# Mutating a minibinder against hyalin

The target was hyalin from Bacillota, possibly a single domain of it.

Target sequence: MINEKHIHYLLTVANEHSITAAAKKLFISQPALSRFIREVERTIGTPLFIRDRGNLHLTKAGEIYLKGCQDVWHLAQSTTKEITELTHGHTGKITLGVTPLTGEFVFPAILDTFSQAFPHVELTLQEERMSVLYERVKKGAVDIALVYQNHDPELTFHYIYENPIYIQVPPSFAVKNEIRSKKEPFTAISPTQLANQAMILLKKGREMREIATSFFENFQIVPAKILETENIHLASNLVSLDKGFTFVPAIFCRKRQPTDSNFYVQLDDYPLKRELFCCHRKNAYLTEAEQFLIRELPKILA

Starting binder sequence: GDEAEERKRRGVVVLQRIAQRILEAEPDDQRALYTEALIEGARHGLSPEEVFSVILLPIQKQKIRAALS

Backbone model:
């Protein structure tokens, strides 16, 4: 029977280039996966995979079959969703995918407005790294995700807002440089003032880290040391304890209670910013509740 | 019971006819026919997975055959 599992098995074999590696990743035996592949190939009447220099690759038939299965599966999901909305109205569940920081500020901002407009639709949250969110949207496990990159041909992206990125500076630096602003617009500093400073950064692979890395490269700045964390609140607290500098998005600055130990600056002539998008599968049917989210998020977050 | 299984068997016949129409249709018309198949399958008590088992395989076999000829 052609279903999500059938497609997942074939796709995993194609991506791993090895039945043994794919079986390990799928947590099934290699003989079971090999039998599955042979049964599909027998049913189709032609090989879907071929060995080339020890690696397993899709044949032309394999490409046609897998693409066709994926397209029809996504059409079935969209059609069922549309029929359900037509016959049962605004019911069911919407899964919103976010990064933890984005979810911290976005979900409370939208929840009451959404619940009043769609009282019979459950809005649920999945918090993950962006790379996981993209894959879950493509599989249909997440209906809409909030992300900062818009370069995937399998997805549709809707702009929400531009999110400036500021630098939180230690209190000793703020005092020495007479930085007093607690609200936007923040004092501007020269990028060179970050040279040879201790930095508290998110781990590699996170977008905020890549923004910081690009900045350091562009200005040929070498930090004195880097302390890594996954937790932006921990990073901010360490900066407040005079342990270094960090990068923070504007929403973090705007939504927190002010303290005497939190000082923020912007960079002179080098604006750091990122754009927030929501995304969903290309050609997916969007319920009225999902369209509401897409329309309202820019208004609420502005 | 026996009525449910007979309803499903009638659904399979309808789906086989829709699959043939998909094979003969222009690409722009095929989406509507896939949608029709899912609707007709549901009317006969067939899940989307059962509908796809009936219609997808002959369609994909024919597409592959045409591409390899």
């Amino acid at each position: 029977m052609i279903n999500e599992k059938h497609i997942h098995y074939l796709l995993t074999v194609a991506n791993e280039h090895s039945i043994t590696a794919a079986a390990k990743k799928l947590f099934i035996s290699q003989p079971a996966l090999s039998r599955f592949i042979r049964e599909v190939e027998r049913t189709i009447g032609t090989p879907l995979f071929i060995r080339d220099r020890g690696n397993l690759h899709l044949t032309k038939a394999g490409e046609i079959y897998l693409k066709g299965c994926q397209d029809v599966w996504h059409l079935a999901q969209s059609t069922t969703k549309e029929i359900t909305e037509l016959t049962h109205g605004h019911t069911g569940k919407i899964t919103l995918g976010v990064t933890p920081l984005t979810g911290e500020f976005v979900f409370p901002a939208i929840l009451d407005t959404f619940s009043q407009a769609f009282p019979h639709v459950e809005l649920t949250l999945q918090e993950e790294r962006m790379s996981v969110l993209y894959e879950r949207v493509k599989k249909g496990a997440v209906d809409i995700a909030l992300v900062y990159q818009n370069h995937d041909p399998e997805l549709t992206f809707h702009y929400i807002y531009e999110n400036p990125i500021y630098i939180q500076v230690p209190p000793s630096f703020a005092v020495k440089n007479e930085i007093r602003s607690k609200k936007e617009p923040f004092t501007a500093i020269s990028p060179t003032q970050l040279a040879n400073q201790a930095m508290i950064l998110l781990k590699k692979g996170r977008e905020m880290r890549e923004i910081a890395t690009s900045f350091f490269e562009n200005f040929q700045i070498v930090p004195a040391k880097i302390l890594e964390t996954e937790n932006i609140h921990l990073a901010s607290n360490l900066v407040s304890l005079d342990k270094g500098f960090t990068f923070v998005p504007a929403i973090f600055c705007r939504k927190r209670q002010p303290t005497d130990s939190n000082f923020y600056v912007q960079l002179d002539d080098y604006p750091l910013k990122r754009e927030l998008f929501c995304c969903h599968r290309k050609n997916a049917y969007l319920t009225e509740a999902e369209q509401f989210l897409i329309r309202e998020l820019p208004k609420i977050l502005a | 019971g026996d009525e449910a299984e007979e309803r499903k068997r009638r659904g399979v016949v309808v789906l086989q006819r829709i699959a043939q129409r998909i094979l003969e249709a222009e690409p722009d018309d095929q989406r509507a026919l896939y949608t029709e198949a899912l609707i007709e399958g549901a009317r006969h008590g067939l899940s989307p997975e059962e509908v796809f088992s009936v219609i997808l395989l002959p369609i994909q076999k024919q597409k592959i055959r045409a591409a390899l000829s």

All structures here were predicted, and every binding outcome was computed from them rather than measured.

## E50S, S53P and L57Q

In the binder's third helix, Glu50 grazed target Met1, Ser53 grazed Met1 and Ile2, and Leu57 rested against Thr43. The mutant scored below the parent sequence and had no reliable binding pose. Proline lacks a backbone amide hydrogen and may have disrupted the helix.

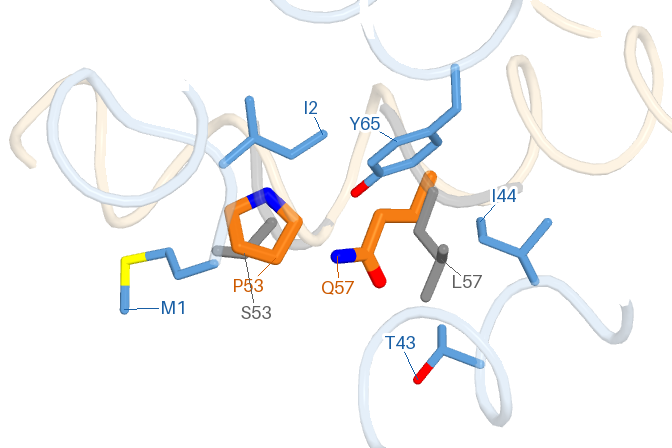
S53P and L57Q near target Met1, Ile2 and Thr43, with old side chains gray, new ones orange and target residues blue. Throughout, dashed lines are the polar contacts of just the one model drawn; the text follows the consensus of the predictions, so the two can differ.

## E49D and A67L

Binder Glu49 lay against target Met1, Asn3 and Trp73, while Ala67 brushed target Ile64. This pair was computed to be unfavorable, and its placement was uncertain. Aspartate keeps the charge but may have been too short to preserve those contacts.

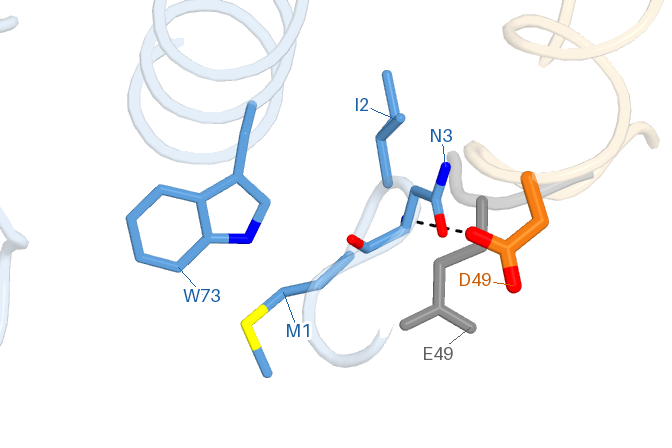
E49D beside target Met1, Asn3 and Trp73.

## F52I, I64F and L68Q

Binder Phe52 covered target Val72 and Ala76, binder Ile64 met target Ala61 and Ile64, and Leu68 skimmed Thr46 and Ala61. The mutations were predicted to weaken binding, leaving no dependable pose. Reshaping several hydrophobic side chains at once may have spoiled the fit.

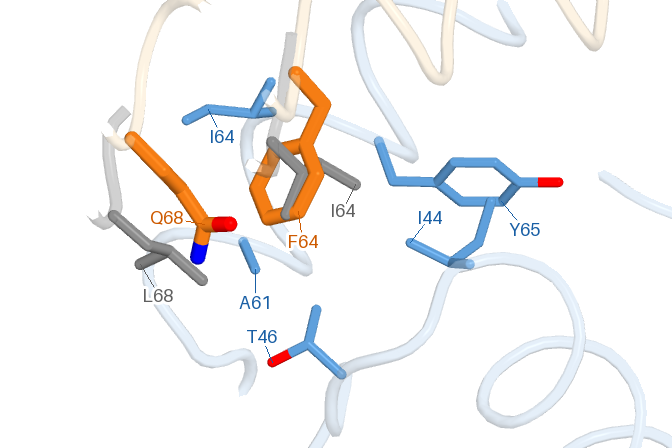
I64F and L68Q near target Thr46, Ala61 and Ile64.

## L56V, Q60T and K63V

Binder Leu56 touched target Ile2, Cys69 and Val72. Gln60 lay along Tyr65 and Gly68 and hydrogen-bonded to the backbone of target Ile64, which Lys63 grazed. The mutant came out behind in the prediction, without a trustworthy pose. All the replacements branch at the beta carbon, which could have destabilized the helix.

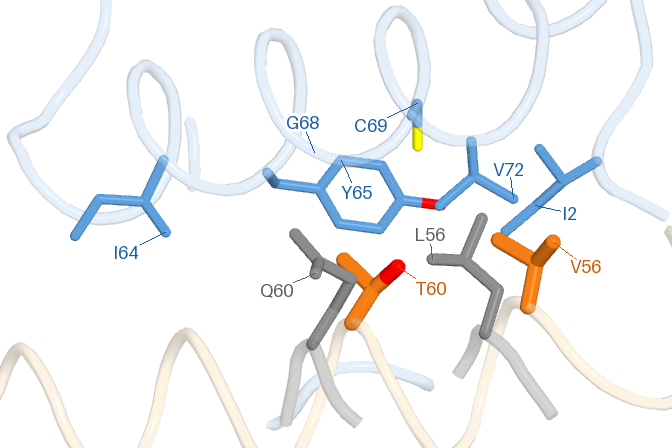
L56V and Q60T facing target Tyr65, Gly68, Cys69 and Val72.

## L56P and I64M

These mutations replaced binder Leu56, next to target Ile2, Cys69 and Val72, and binder Ile64, next to target Ala61 and Ile64. The result scored below the parent sequence and could not be docked with confidence. A mid-helix proline was a plausible cause, though methionine could have contributed.

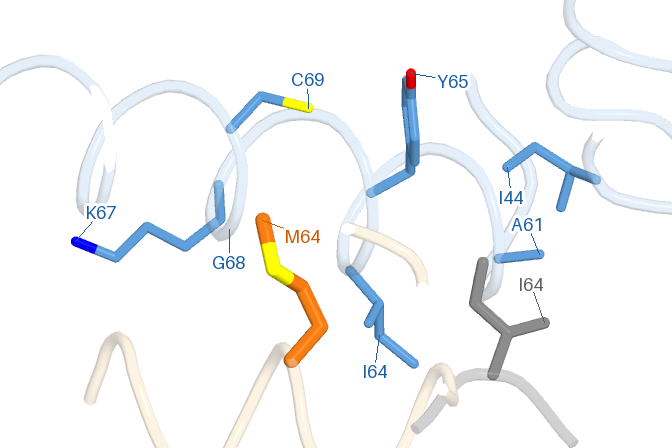
I64M, overlaid on the parent's pose, near target Ala61, Ile64 and Tyr65.

## E49Y and Q60M

Binder Glu49 adjoined target Met1, Asn3 and Trp73, and Gln60 sat by Tyr65 and Gly68, hydrogen-bonded to the target's Ile64 backbone. The pair was predicted to strengthen binding greatly, and this mutant became the parent sequence.

Tyr49 contacted target Asn3, Glu4, Trp73 and Ala76. Met60 gave up the hydrogen bond but reached Ile2 alongside Tyr65 and Gly68. In the binder's second helix, Thr35 and Leu38 gained target Ile83, while Arg31 left Leu75. Better burial of nonpolar surface probably helped, though neither mutation was tested alone.

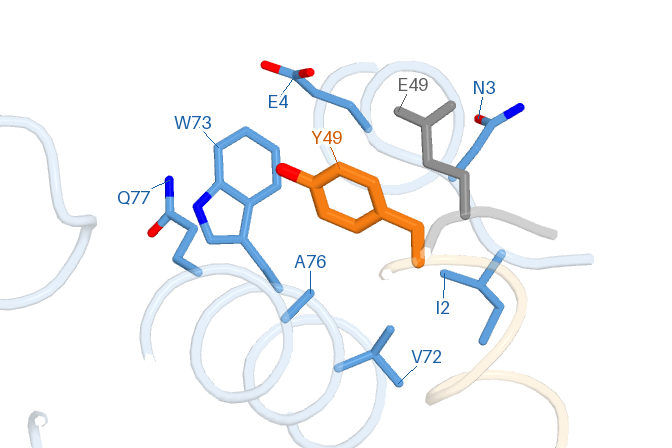
E49Y among target Asn3, Glu4, Trp73 and Ala76.

## Y49T and L68K

Binder Tyr49 spanned target Asn3, Glu4, Trp73 and Ala76, and Leu68 leaned on Thr46. The mutant scored far below its new parent. Thr49 reached only Met1, and Lys68 merely brushed Gly45 and Thr46. Lost packing at both ends of the helix may have been responsible.

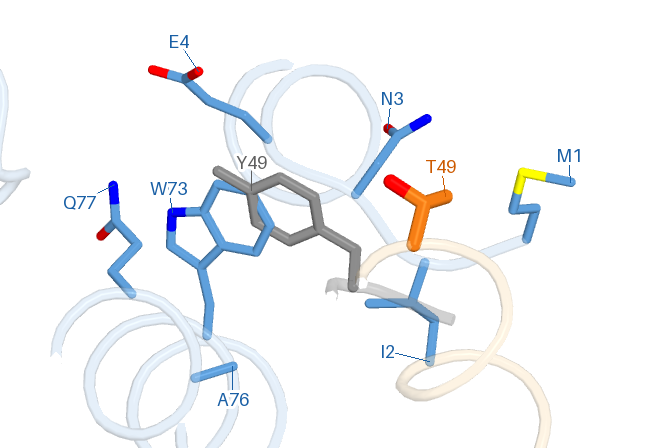
Y49T near target Met1, Asn3 and Trp73.

## L57I and A67Y

Binder Leu57 lightly touched target Ile2, Ile44 and Tyr65, as Ala67 did Lys60 and Ile64. The mutations were computed to be strongly unfavorable, and no convincing pose emerged. Such faint original contacts did little to explain the drop.

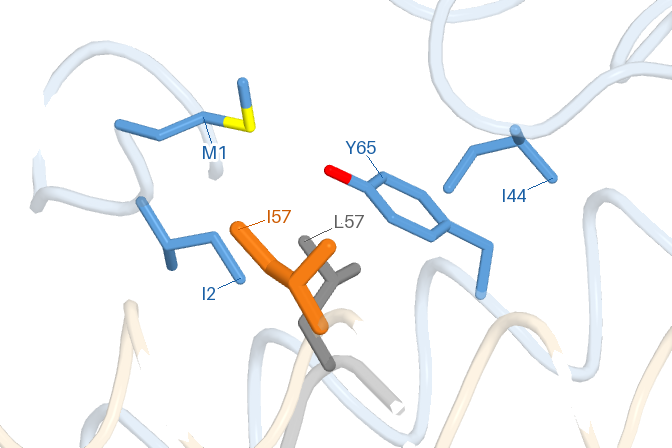
L57I beside target Ile2, Ile44 and Tyr65.

## L38Q and I64K

Binder Leu38 met target Thr79, Thr80 and Ile83, while binder Ile64 nestled among target Ile44, Ala61, Ile64 and Tyr65. The mutant came out far behind in the prediction, its position unresolved. Burying lysine's charge in that hydrophobic patch would probably have been costly.

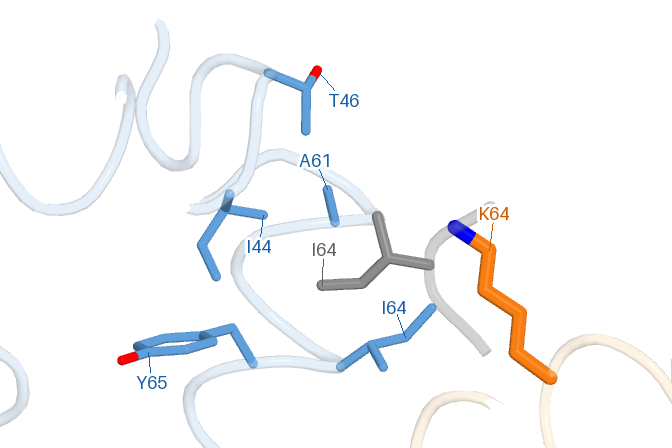
I64K, overlaid on the parent's pose, among target Ile44, Ala61, Ile64 and Tyr65.

## V12A and S53D

Val12, in the binder's first helix, grazed target Met1. Ser53 contacted Met1 and Ile2 and hydrogen-bonded to the Ile2 backbone. Predicted binding weakened sharply, with no reliable pose. Aspartate may have fitted poorly where a small, neutral hydroxyl had sat.

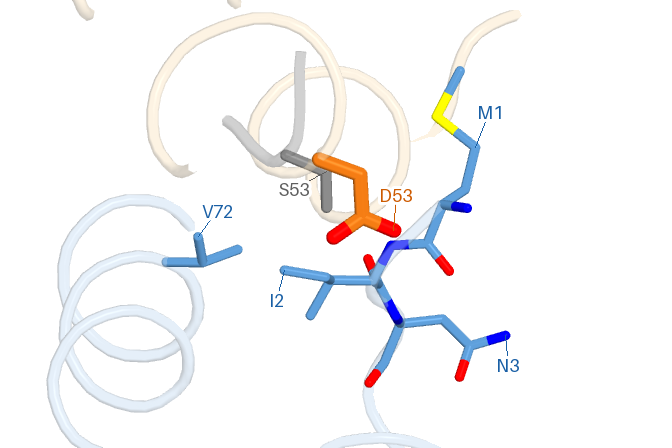
S53D, overlaid on the parent's pose, near target Met1 and Ile2.

## K61F and I64Y

Binder Lys61 rested on target Ile44, and binder Ile64 occupied the adjoining patch around Ala61 and Tyr65. This mutant scored far below the parent sequence and lacked a credible pose. The aromatic rings may have crowded the site.

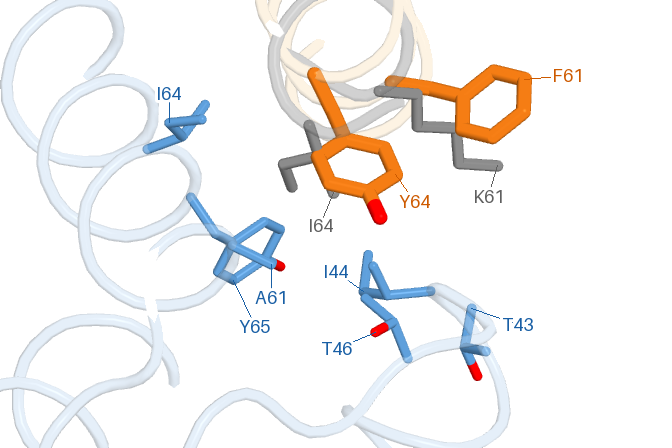
I64Y and K61F near target Ile44, Ala61 and Tyr65.

## R31E, P48G and Y49H

Binder Arg31 formed a salt bridge with target Glu82, Pro48 touched Ala76, and Tyr49 lay by Asn3, Glu4, Trp73 and Ala76. The combination was computed to be highly unfavorable, and the docking was uncertain. Reversing the charge opposite Glu82 could have turned attraction into repulsion.

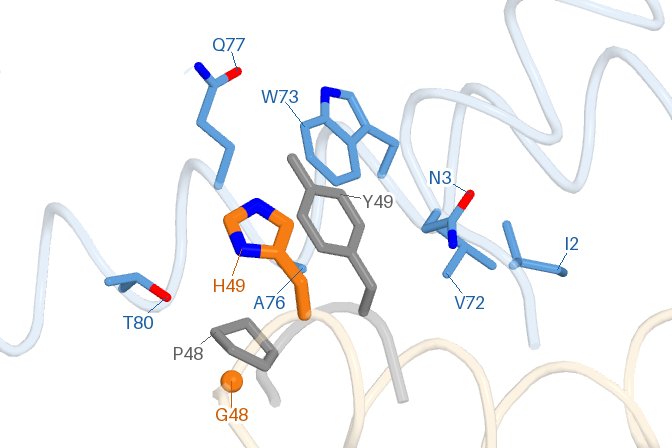
Y49H and P48G near target Asn3, Trp73 and Ala76.

## Y49F and A67D

Binder Tyr49 would lose its hydroxyl beside target Asn3, Glu4, Trp73 and Ala76, and Ala67, skimming Lys60 and Ile64, would gain a charge. The mutant came out far behind in the prediction, with no dependable placement. The parent's contacts did not reveal which change mattered.

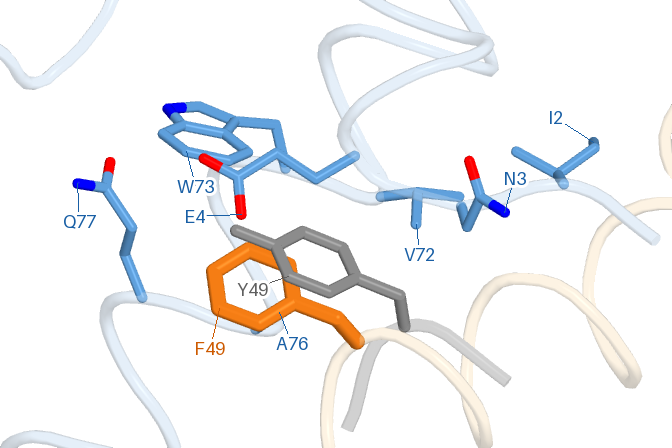
Y49F beside target Asn3, Glu4 and Trp73.

## K8E and Y49E

Binder Lys8 had no stable target contact, whereas Tyr49 touched Asn3, Glu4, Trp73 and Ala76. The pair was predicted to weaken binding greatly. Glu8 stayed clear of the target, Glu49 met only Met1, and binder Leu38 lost Thr80 and Ile83. Reduced packing may have mattered, but so might the charge reversal within the binder.

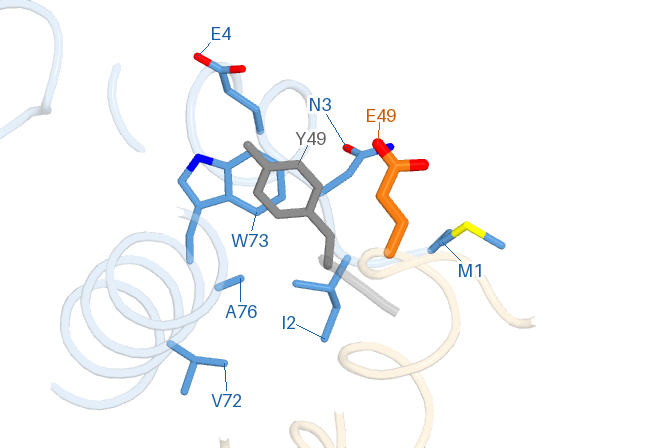
Y49E near target Met1, Asn3 and Trp73.

## Y49W, V54E and L57I

Binder Tyr49 bordered target Asn3, Glu4, Trp73 and Ala76, Val54 grazed Met1, and Leu57 brushed Ile2, Ile44 and Tyr65. The mutant scored far below the parent sequence. Trp49 traded Ala76 for Ile2, Glu54 made no lasting contact, and Ile57 met Ile2 and Thr43. The second helix lost Thr80 and Ile83, but the contacts offered no clear cause.

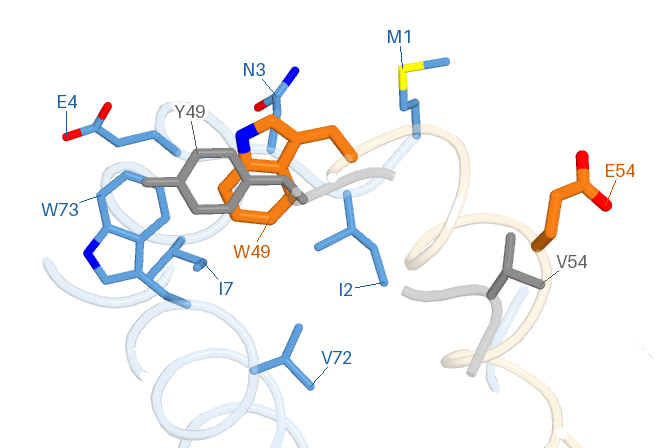
Y49W and V54E near target Met1, Ile2, Asn3 and Trp73.

## F52L, V54I and L56A

Binder Phe52 covered target Val72, Leu75, Ala76 and Thr79, Val54 skimmed Met1, and Leu56 touched Asp71 and Val72. These mutations were computed to be unfavorable. Leu52 and Ala56 each kept only Val72, and Ile54 had no persistent contact. Losing the broad phenylalanine ring was a likely contributor.

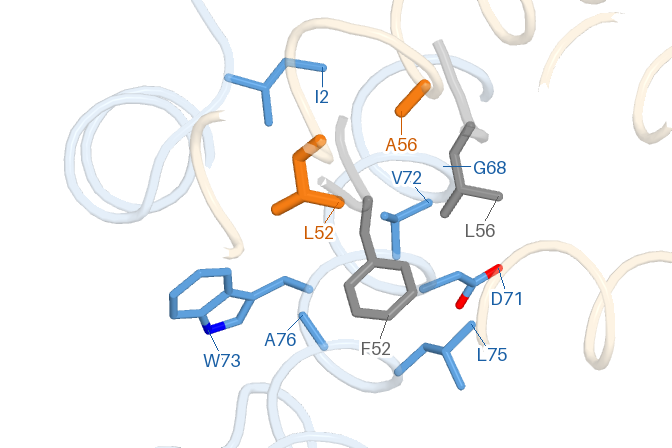
F52L and L56A facing target Asp71, Val72, Leu75 and Ala76.

## A37G, Y49E and L56A

Binder Ala37 had no regular target contact, Tyr49 adjoined Asn3, Glu4, Trp73 and Ala76, and Leu56 met Asp71 and Val72. The mutant came out ahead in the prediction and replaced the parent sequence.

Gly37 remained off the interface, Glu49 touched Met1 and hydrogen-bonded to Asn3, and Ala56 kept Val72. Binder Ile22 and Gln30 gained target Leu75, while Leu38 lost Thr79 and Thr80. The smaller side chains may have let the helices settle differently. Y49E and L56A had each appeared in lower-scoring mutants, so their effects seemed to depend on context.

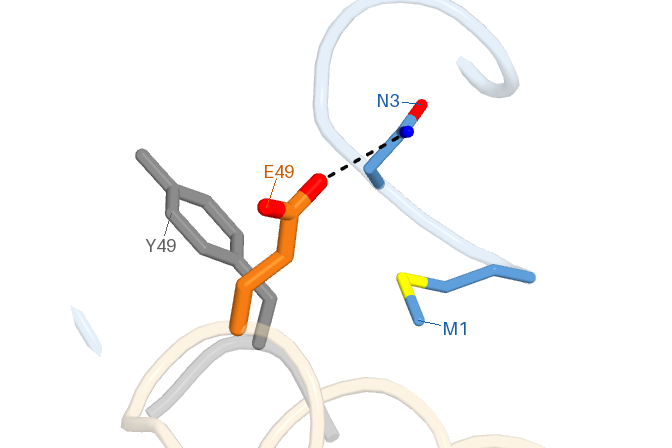
Y49E near target Met1 and Asn3, with the old binder overlaid on the new pose.

## The resulting design

That last mutant was the best overall. It differed from the start by A37G, L56A and Q60M, scored far above it and had a confidently predicted interface.

Final binder sequence: GDEAEERKRRGVVVLQRIAQRILEAEPDDQRALYTEGLIEGARHGLSPEEVFSVIALPIMKQKIRAALS

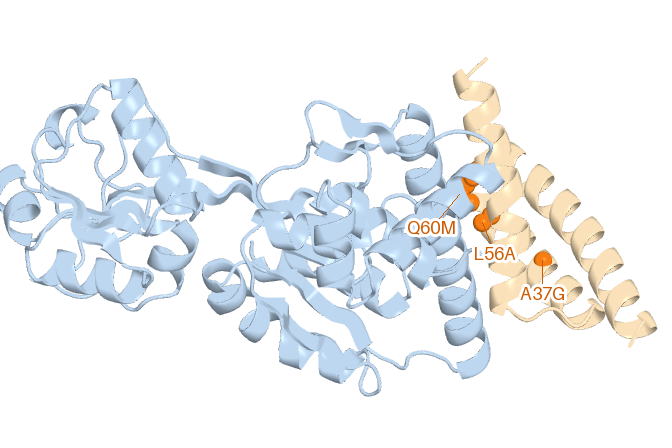
The final complex, with the target pale blue, the binder pale orange and side chains that differ from the start as orange spheres.

## What the predictions favored

The predictions favored a largely hydrophobic face on the binder's third helix: aromatic Phe52 against target Ile2, Ile7, Val72 and Trp73, Leu57 by Ile2 and Thr43, flexible Met60 over Tyr65, Gly68 and Cys69, and aliphatic Ile64 against target Ala61, Ile64 and Tyr65. A small alanine sufficed at position 56, and Tyr34 in the second helix covered target Leu75, Ala76 and Thr79.

Polar partners completed the modelled interface. Binder Ser53 hydrogen-bonded to the target's Ile2 backbone, and Arg31 and Lys63 paired with target Glu82 and Asp71. Position 49 accepted tyrosine or glutamate, depending on the rest of the sequence.

The predictions argued against proline in the middle of the third helix, acidic residues at 31 or 53, and replacing binder Phe52 or Ile64. Because mutations always came in groups, these cautions remained inferences.